# Editing an antibody Fv against antibiotic biosynthesis monooxygenase

The target is antibiotic biosynthesis monooxygenase from Chitinibacteraceae.

Target sequence: MTSSTVAKPDIPAATQGAVFRVDQFVVPNAVLPAFMKQVRRIDALLHEMPGCEQNLVLTRAHDADTTRVLTLVQWQSQTAMVVARDFVQQIYAAEGFAPPAFIQQLGVVADFGVFGVA

Starting Fv, numbered sequentially along each chain: VH: EVQLVQSGAEVKKPGESLRISCKGSGYTFTDYAITWVRQMPGKGLEWMGRIDPEDSETNYSPSFQGHVTISADKSISTAYLQWSSLKASDTAMYYCARGGRRHTGDFHYWGQGTLVTVSS VL: DIQMTQSPSSLSASVGDRVTITCRASQSVPIYINWYQQKPGKAPKLLIYANVLLQSGVPSRFSGSGSGTDFTLTISSLQPEDFATYYCQQYGLSKLITFGQGTKVEIK

Folding the sequences together gives this model.
């Protein structure tokens, strides 16, 4: 699940090189298959975007009933990330897909972040 | 440095077969798709198709489907464009190009071109 | 199935002029636009990719803009080495690729 249409943090003003989008989700196990289907679809799409240098979907147990999912995407620049976000938003609009509603509907807790290299 | 080196110019007659080549160096050949582009004399650029050298997956422009064959030999980092029976209308410059990592649509590196002349 | 129409087909300009070249897609679908420069007898050279990203080694006087169906390449101050033919090129989810017909920029 990308965070491009859910409330997203400001891009750090000083970042001029690679930027990392790192999102974390706490997902009820009962809905994990439905959540992961969308995450893998978007991950595959981002894999092919210009300026995407690396993309990963990682999981770990969070508690007995939930799983933590982390998505990481490395972009060559802030501009590359912005262009990809706009492209994906157009795809979502054409599909009628609303990530904020989807996350809320499944009871997923999300934490979105954009990072520069220290 | 990344280089795409194409085979030399060809002068052929209608009906003859031809295979031209594009050898990639300076990068991991199987990580990037190779695209072929035609440019007829005095005309613009036309996308012909592409190949993923890792698994030989190909996609062709509808205009070229069935008219050419794109292939690759990953053991020698080489892609090919092939005609079984050339026509005079195949007279053109042919370029190979390489896209960015993980995608095929932006052509950062180009070969020098191979001129193919088909005439009686 | 997306056709790209460039405008104008040719133009004459002087060194120092601001030059704009437009590229229009036949359908309103998500696409990326790349821009190439080609000089006679040479292979094309990528200038701009993904609508706005400047290729390494390309002068900052070149820029890309646009969205939807209308995209623009701008040369802010034309230099003698910029007289060439320029092509737009799209790609998107269909993996079909098309080029515009080209725009020749000539010295006035």

Every structure and binding outcome here comes from computation rather than experiment.

## Mutant 1: VL P30A + Y91L

VL Pro30 in CDR-L1 rests against target Phe87, Gln90 and Ile91, and VL Tyr91 in CDR-L3 against target Pro50. The predicted hold after these edits is looser. Ala30 misses Gln90, and Leu91 makes no lasting contact, perhaps because a flat aromatic ring suits proline better.

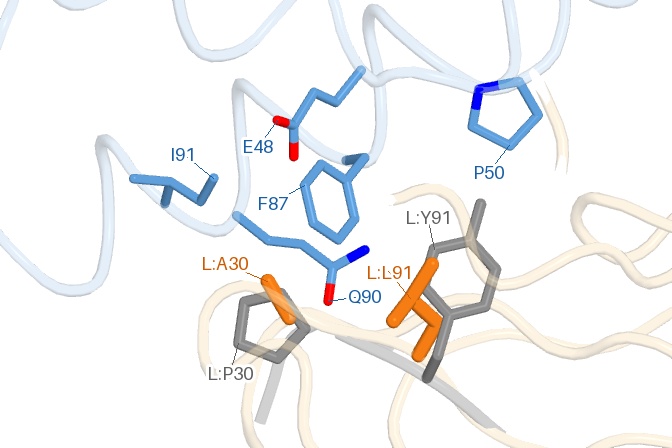
VL P30A + Y91L near target Pro50, Phe87 and Gln90, with old side chains gray, new ones orange and target residues blue. The close-ups each come from a single predicted structure, whose polar contacts are dashed; the text counts only contacts that most of the models share.

## Mutant 2: VH D106G + VL L53K

VH Asp106 in CDR-H3 grazes target Pro50, while VL Leu53 in CDR-L2 covers target Thr79 and Ala80. According to the structural model, these edits sharply decrease binding. No reliable pose emerges. Lysine may fit that small, largely nonpolar patch poorly, or glycine may slacken CDR-H3.

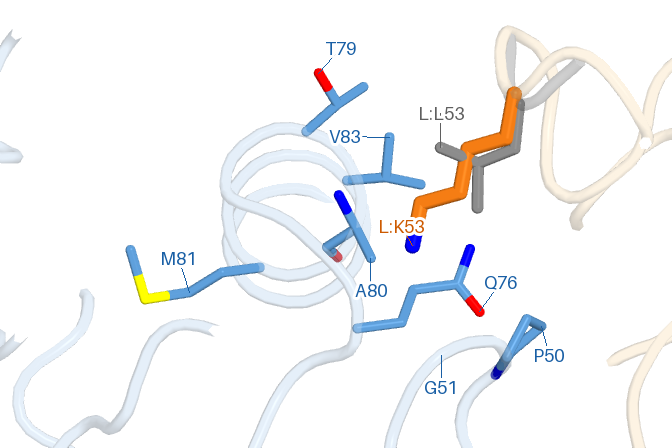
VL L53K laid onto the earlier pose, near target Thr79 and Ala80.

## Mutant 3: VH H103R + VH D106E + VL Y49N

VH His103 contacts target Glu48 and Pro50, VH Asp106 skims Pro50, and framework VL Tyr49 hydrogen-bonds to target Gln76. This combination weakens predicted binding. Arg103 and Glu106 find no stable partner, and Asn49 loses Gln76, probably for lack of reach. VL Tyr91 also leaves Pro50, although VH Arg102 gains a hydrogen bond to the target Glu53 backbone.

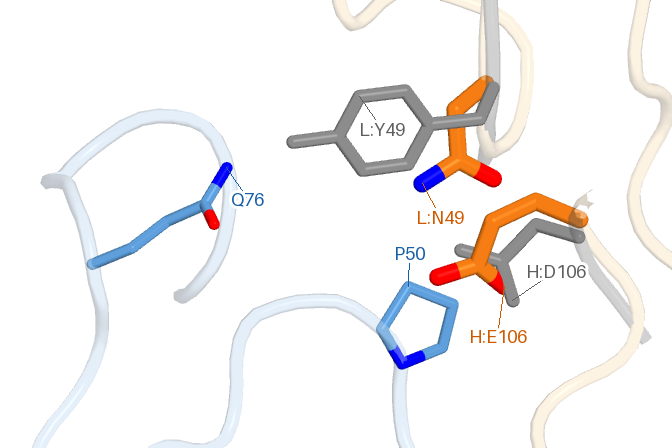
VL Y49N and VH D106E near target Pro50 and Gln76.

## Mutant 4: VL Y32S + Y91N

VL Tyr32 in CDR-L1 spans target Met49, Pro50, Val83 and Phe87, and VL Tyr91 shares Pro50. Grafting these edits onto the running best greatly loosens its modelled grip. The complex cannot be placed with confidence, plausibly because small polar side chains leave this hydrophobic surface uncovered.

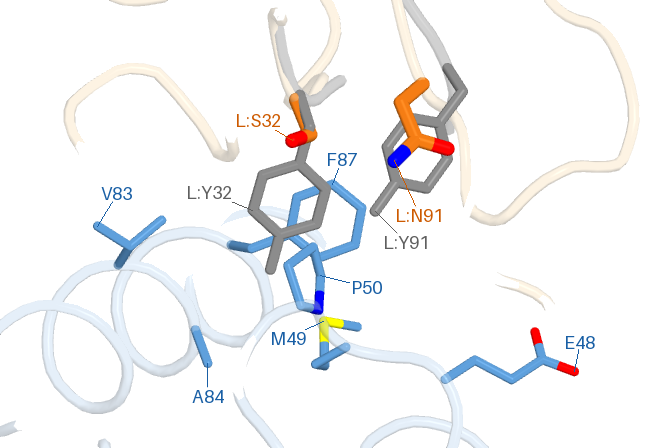
VL Y32S + Y91N laid onto the earlier pose, near target Met49, Pro50, Val83 and Phe87.

## Mutant 5: VH R102K + VL P30L + VL Y91P

VH Arg102 hydrogen-bonds to target His47 and Asn55 and lies against Gln54. VL Pro30 meets the target's Phe87 helix, and VL Tyr91 its Pro50. This mutant is predicted to perform far worse than the running best, with no dependable pose. Lysine lacks arginine's branched hydrogen-bonding tip, and moving prolines may reshape the VL loops.

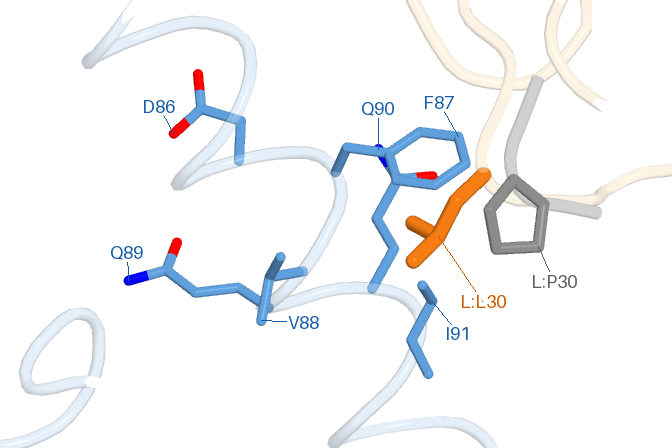
VL P30L laid onto the earlier pose, near target Phe87, Gln90 and Ile91.

## Mutant 6: VH R101Y + VL V29K + VL N51H

VH Arg101 and VL Val29 make no consistent target contact, and VL Asn51 only brushes target Val83. The computed hold after these edits is tighter, and this mutant becomes the running best.

Tyr101 settles onto target Pro50 and Gly51, while Lys29 and His51 merely graze target Gln90 and Val83, respectively. VH His103 gains a backbone-to-backbone hydrogen bond with target His47, and VH Thr104 now meets target Glu48 and Met49. The new ring may seat CDR-H3 better, though no edit is tested alone.

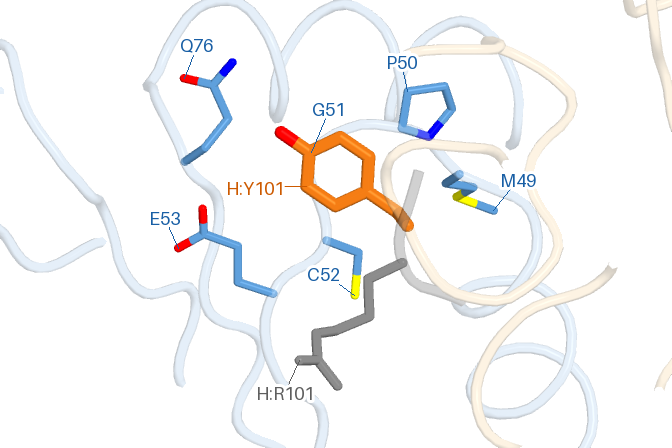
VH R101Y near target Pro50 and Gly51.

## Mutant 7: VH Y101N + VL P30S + VL Y91V

VH Tyr101 and VL Tyr91 flank target Pro50, with Tyr91 now also hydrogen-bonding to the target Glu48 backbone. VL Pro30 sits on the target's Phe87 helix. In the model, these edits decrease binding steeply. The pose becomes uncertain, as might follow from stripping aromatic cover from Pro50.

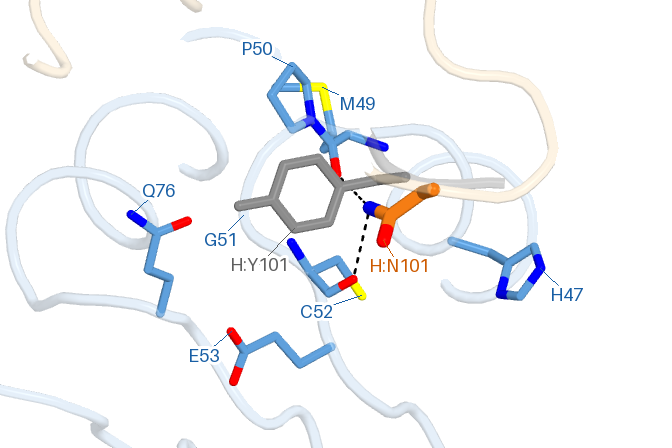
VH Y101N near target Pro50 and Gly51.

## Mutant 8: VL V52I + L93K

VL Val52 lightly touches target Thr79 and Val83, and VL Leu93 nestles against target Phe87 and Ile91. The pair greatly weakens predicted binding, leaving no trustworthy pose. Placing a charge against hydrophobic side chains seems a likelier cause than isoleucine's extra carbon.

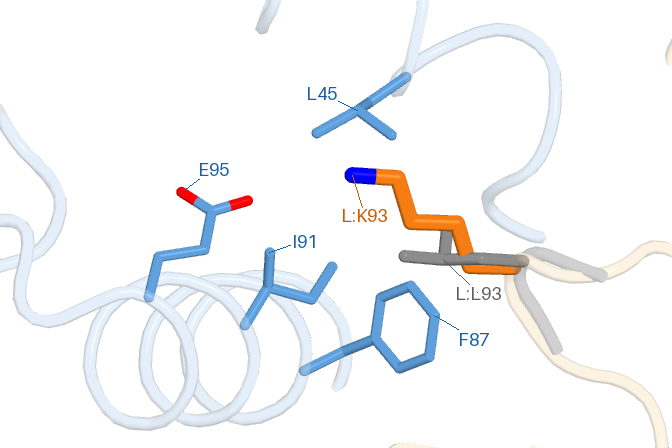
VL L93K laid onto the earlier pose, near target Leu45, Phe87 and Ile91.

## Mutant 9: VL I31V + Y32G + Y49H

VL Ile31 skims target Phe87, VL Tyr32 covers the target's hydrophobic patch, and VL Tyr49 contacts target Pro50 and Gln76. Adding these edits to the running best severely loosens its expected grip. No convincing pose forms. Glycine probably leaves a gap, and histidine may fall short of Gln76.

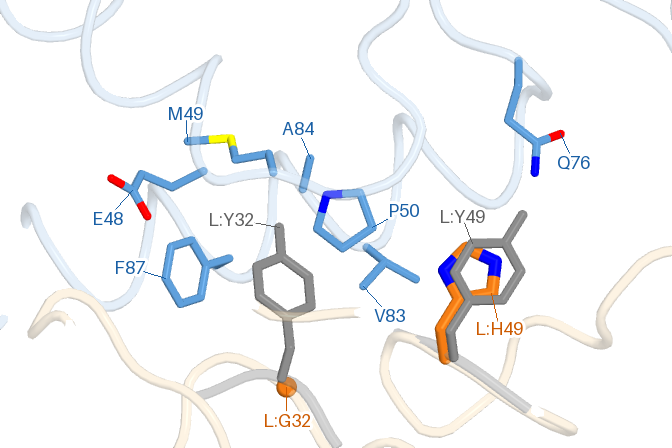
VL Y32G + Y49H laid onto the earlier pose, near target Pro50, Gln76, Val83 and Phe87.

## Mutant 10: VH H103S + VH T104S + VL L96K

VH His103 bonds to the target His47 backbone, VH Thr104 lies along target Glu48, Met49 and Pro50, and VL Leu96 has no regular partner. The mutant's computed performance is far below that of the running best.

Ser103's backbone bonds to Glu48 instead, Ser104 hardly reaches Glu48, and Lys96 stays unengaged. VH Tyr101 shifts to His47, and both it and VH Asp106 leave Pro50. The smaller side chains may let CDR-H3 slip.

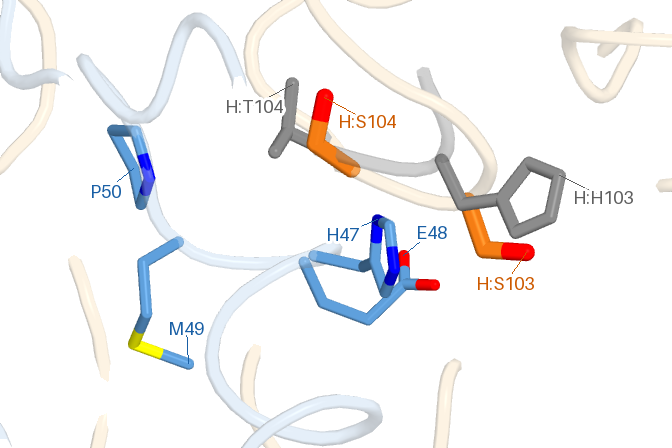
VH T104S + H103S near target His47, Glu48, Met49 and Pro50.

## Mutant 11: VL Y32M + L93Y

VL Tyr32 bridges the target's Pro50 loop and Phe87 helix, while VL Leu93 meets target Phe87 and Ile91. The predicted hold after these edits is much looser.

Met32 keeps target Val83 and Phe87 but loses Met49 and Pro50, and Tyr93 disengages. VH His103 and VL Tyr91 lose their bonds to the target backbone, though VH Tyr101 gains one to target Gln76. Shape apparently matters alongside hydrophobicity.

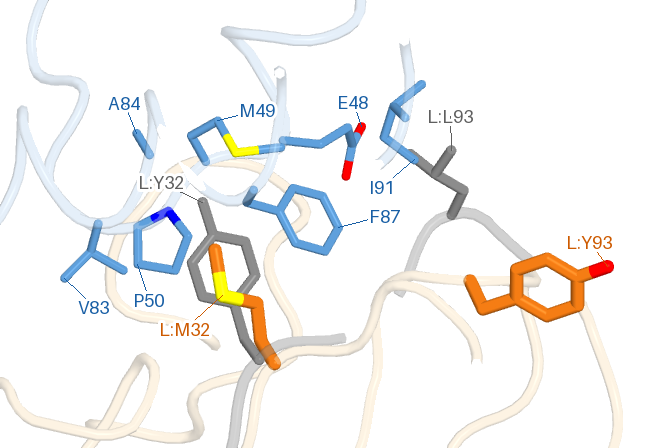
VL Y32M + L93Y near target Met49, Pro50, Phe87 and Ile91.

## Mutant 12: VL I31V + Y49R + L53G

VL Ile31 brushes target Phe87, VL Tyr49 contacts target Pro50 and Gln76, and VL Leu53 covers target Thr79 and Ala80. The structural model indicates a large decrease in binding, with no credible pose. Arginine may not reproduce tyrosine's fit, and glycine offers no side chain for packing.

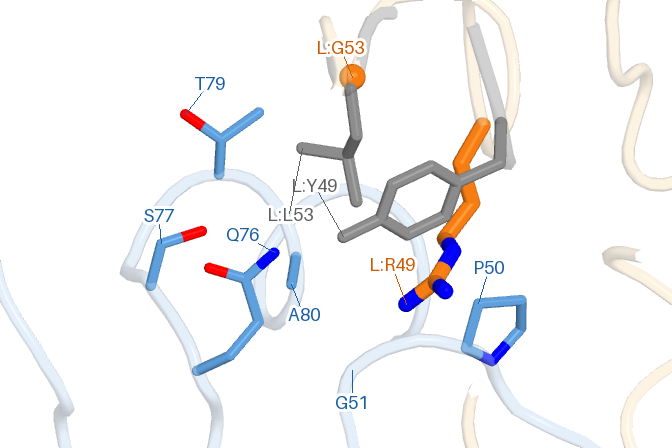
VL Y49R + L53G laid onto the earlier pose, near target Pro50, Gln76, Thr79 and Ala80.

## Mutant 13: VH H103K

VH His103 holds target His47 through a backbone hydrogen bond. This single edit strengthens predicted binding and joins the running best. Lys103 keeps that bond and also lies against His47, which likely explains the gain. Length and charge alone may not suffice, since arginine made no lasting contact in mutant 3, albeit among other edits.

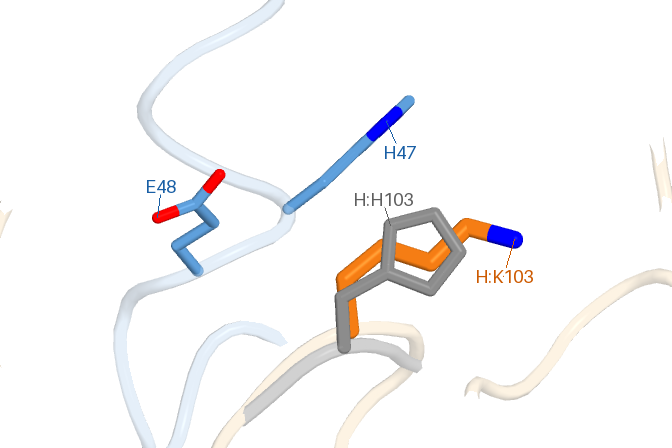
VH H103K near target His47 and Glu48.

## Mutant 14: VH D52Y + E54K

VH Asp52 and Glu54, in CDR-H2, have no persistent target contact. Grafting these edits onto the running best improves its modelled grip, and both are kept.

Tyr52 just reaches target His47, and Lys54 stays free. However, VH Arg50 now forms a salt bridge with target Glu48, which VH Lys103 also contacts. Removing nearby negative charge may make the binder more accommodating to Glu48.

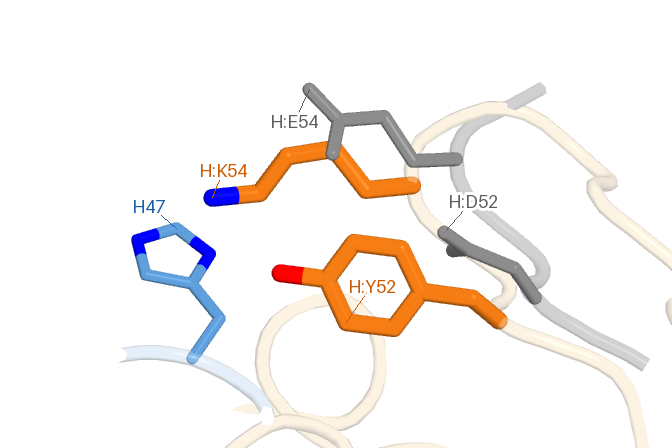
VH D52Y + E54K near target His47.

## Mutant 15: VH Y101R + VL P30A

VH Tyr101 covers target Pro50 and Gly51, and VL Pro30 touches target Phe87, Gln90 and Ile91. This mutant is predicted to perform far worse than the running best.

Arg101 moves to target Cys52, bonding to its backbone, and Ala30 loses Ile91. VH Arg50, Arg102 and Lys103 lose their polar links to target Glu48, Asn55 and His47, respectively. This fits Tyr101 positioning CDR-H3, although P30A may contribute.

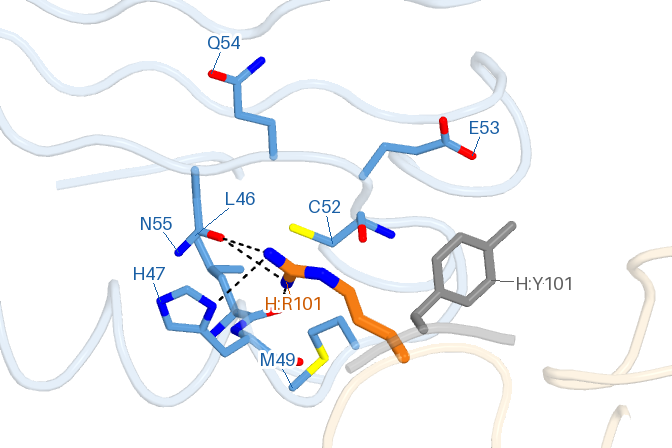
VH Y101R near target His47, Cys52 and Asn55.

## The resulting design

The overall best is mutant 14, carrying VH D52Y + E54K + R101Y + H103K and VL V29K + N51H. Its interface is confidently modelled, and its predicted binding is far better than the starting design's.

Final sequence: VH: EVQLVQSGAEVKKPGESLRISCKGSGYTFTDYAITWVRQMPGKGLEWMGRIYPKDSETNYSPSFQGHVTISADKSISTAYLQWSSLKASDTAMYYCARGGYRKTGDFHYWGQGTLVTVSS VL: DIQMTQSPSSLSASVGDRVTITCRASQSKPIYINWYQQKPGKAPKLLIYAHVLLQSGVPSRFSGSGSGTDFTLTISSLQPEDFATYYCQQYGLSKLITFGQGTKVEIK

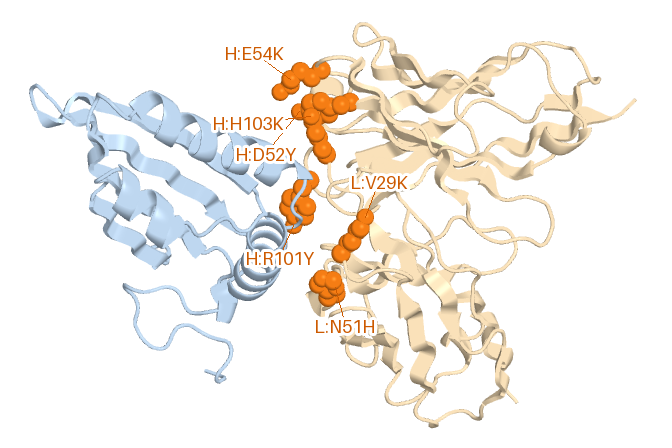
The final complex, with the target pale blue, the binder pale orange and side chains that differ from the start as orange spheres.

## What this target wants

The predictions favor aromatic cover around target Pro50, supplied by VH Tyr101 and VL Tyr32, Tyr49 and Tyr91. Their hydroxyls can also help, as VL Tyr49 reaches target Gln76 and VL Tyr91 the Glu48 backbone. On the target's helices, they favor compact nonpolar side chains: VL Pro30 at Phe87 and Ile91, VL Leu53 at Thr79 and Ala80, and VL Leu93, finally at Leu45 and Ile91.

Around target His47 and Glu48, they favor basic residues. VH Arg102 hydrogen-bonds to target His47, Asn55 and the Cys52 backbone, VH Lys103 lies against His47 and Glu48, and VH Arg50 and VL Lys95 form salt bridges with Glu48. VH Thr104 packs alongside.

They argue against replacing the interface tyrosines, shrinking VH 103 and 104, charging the VL leucine positions, or keeping acidic residues at VH 52 and 54. Only VH H103K is tested alone, so the other preferences are inferred from combined edits.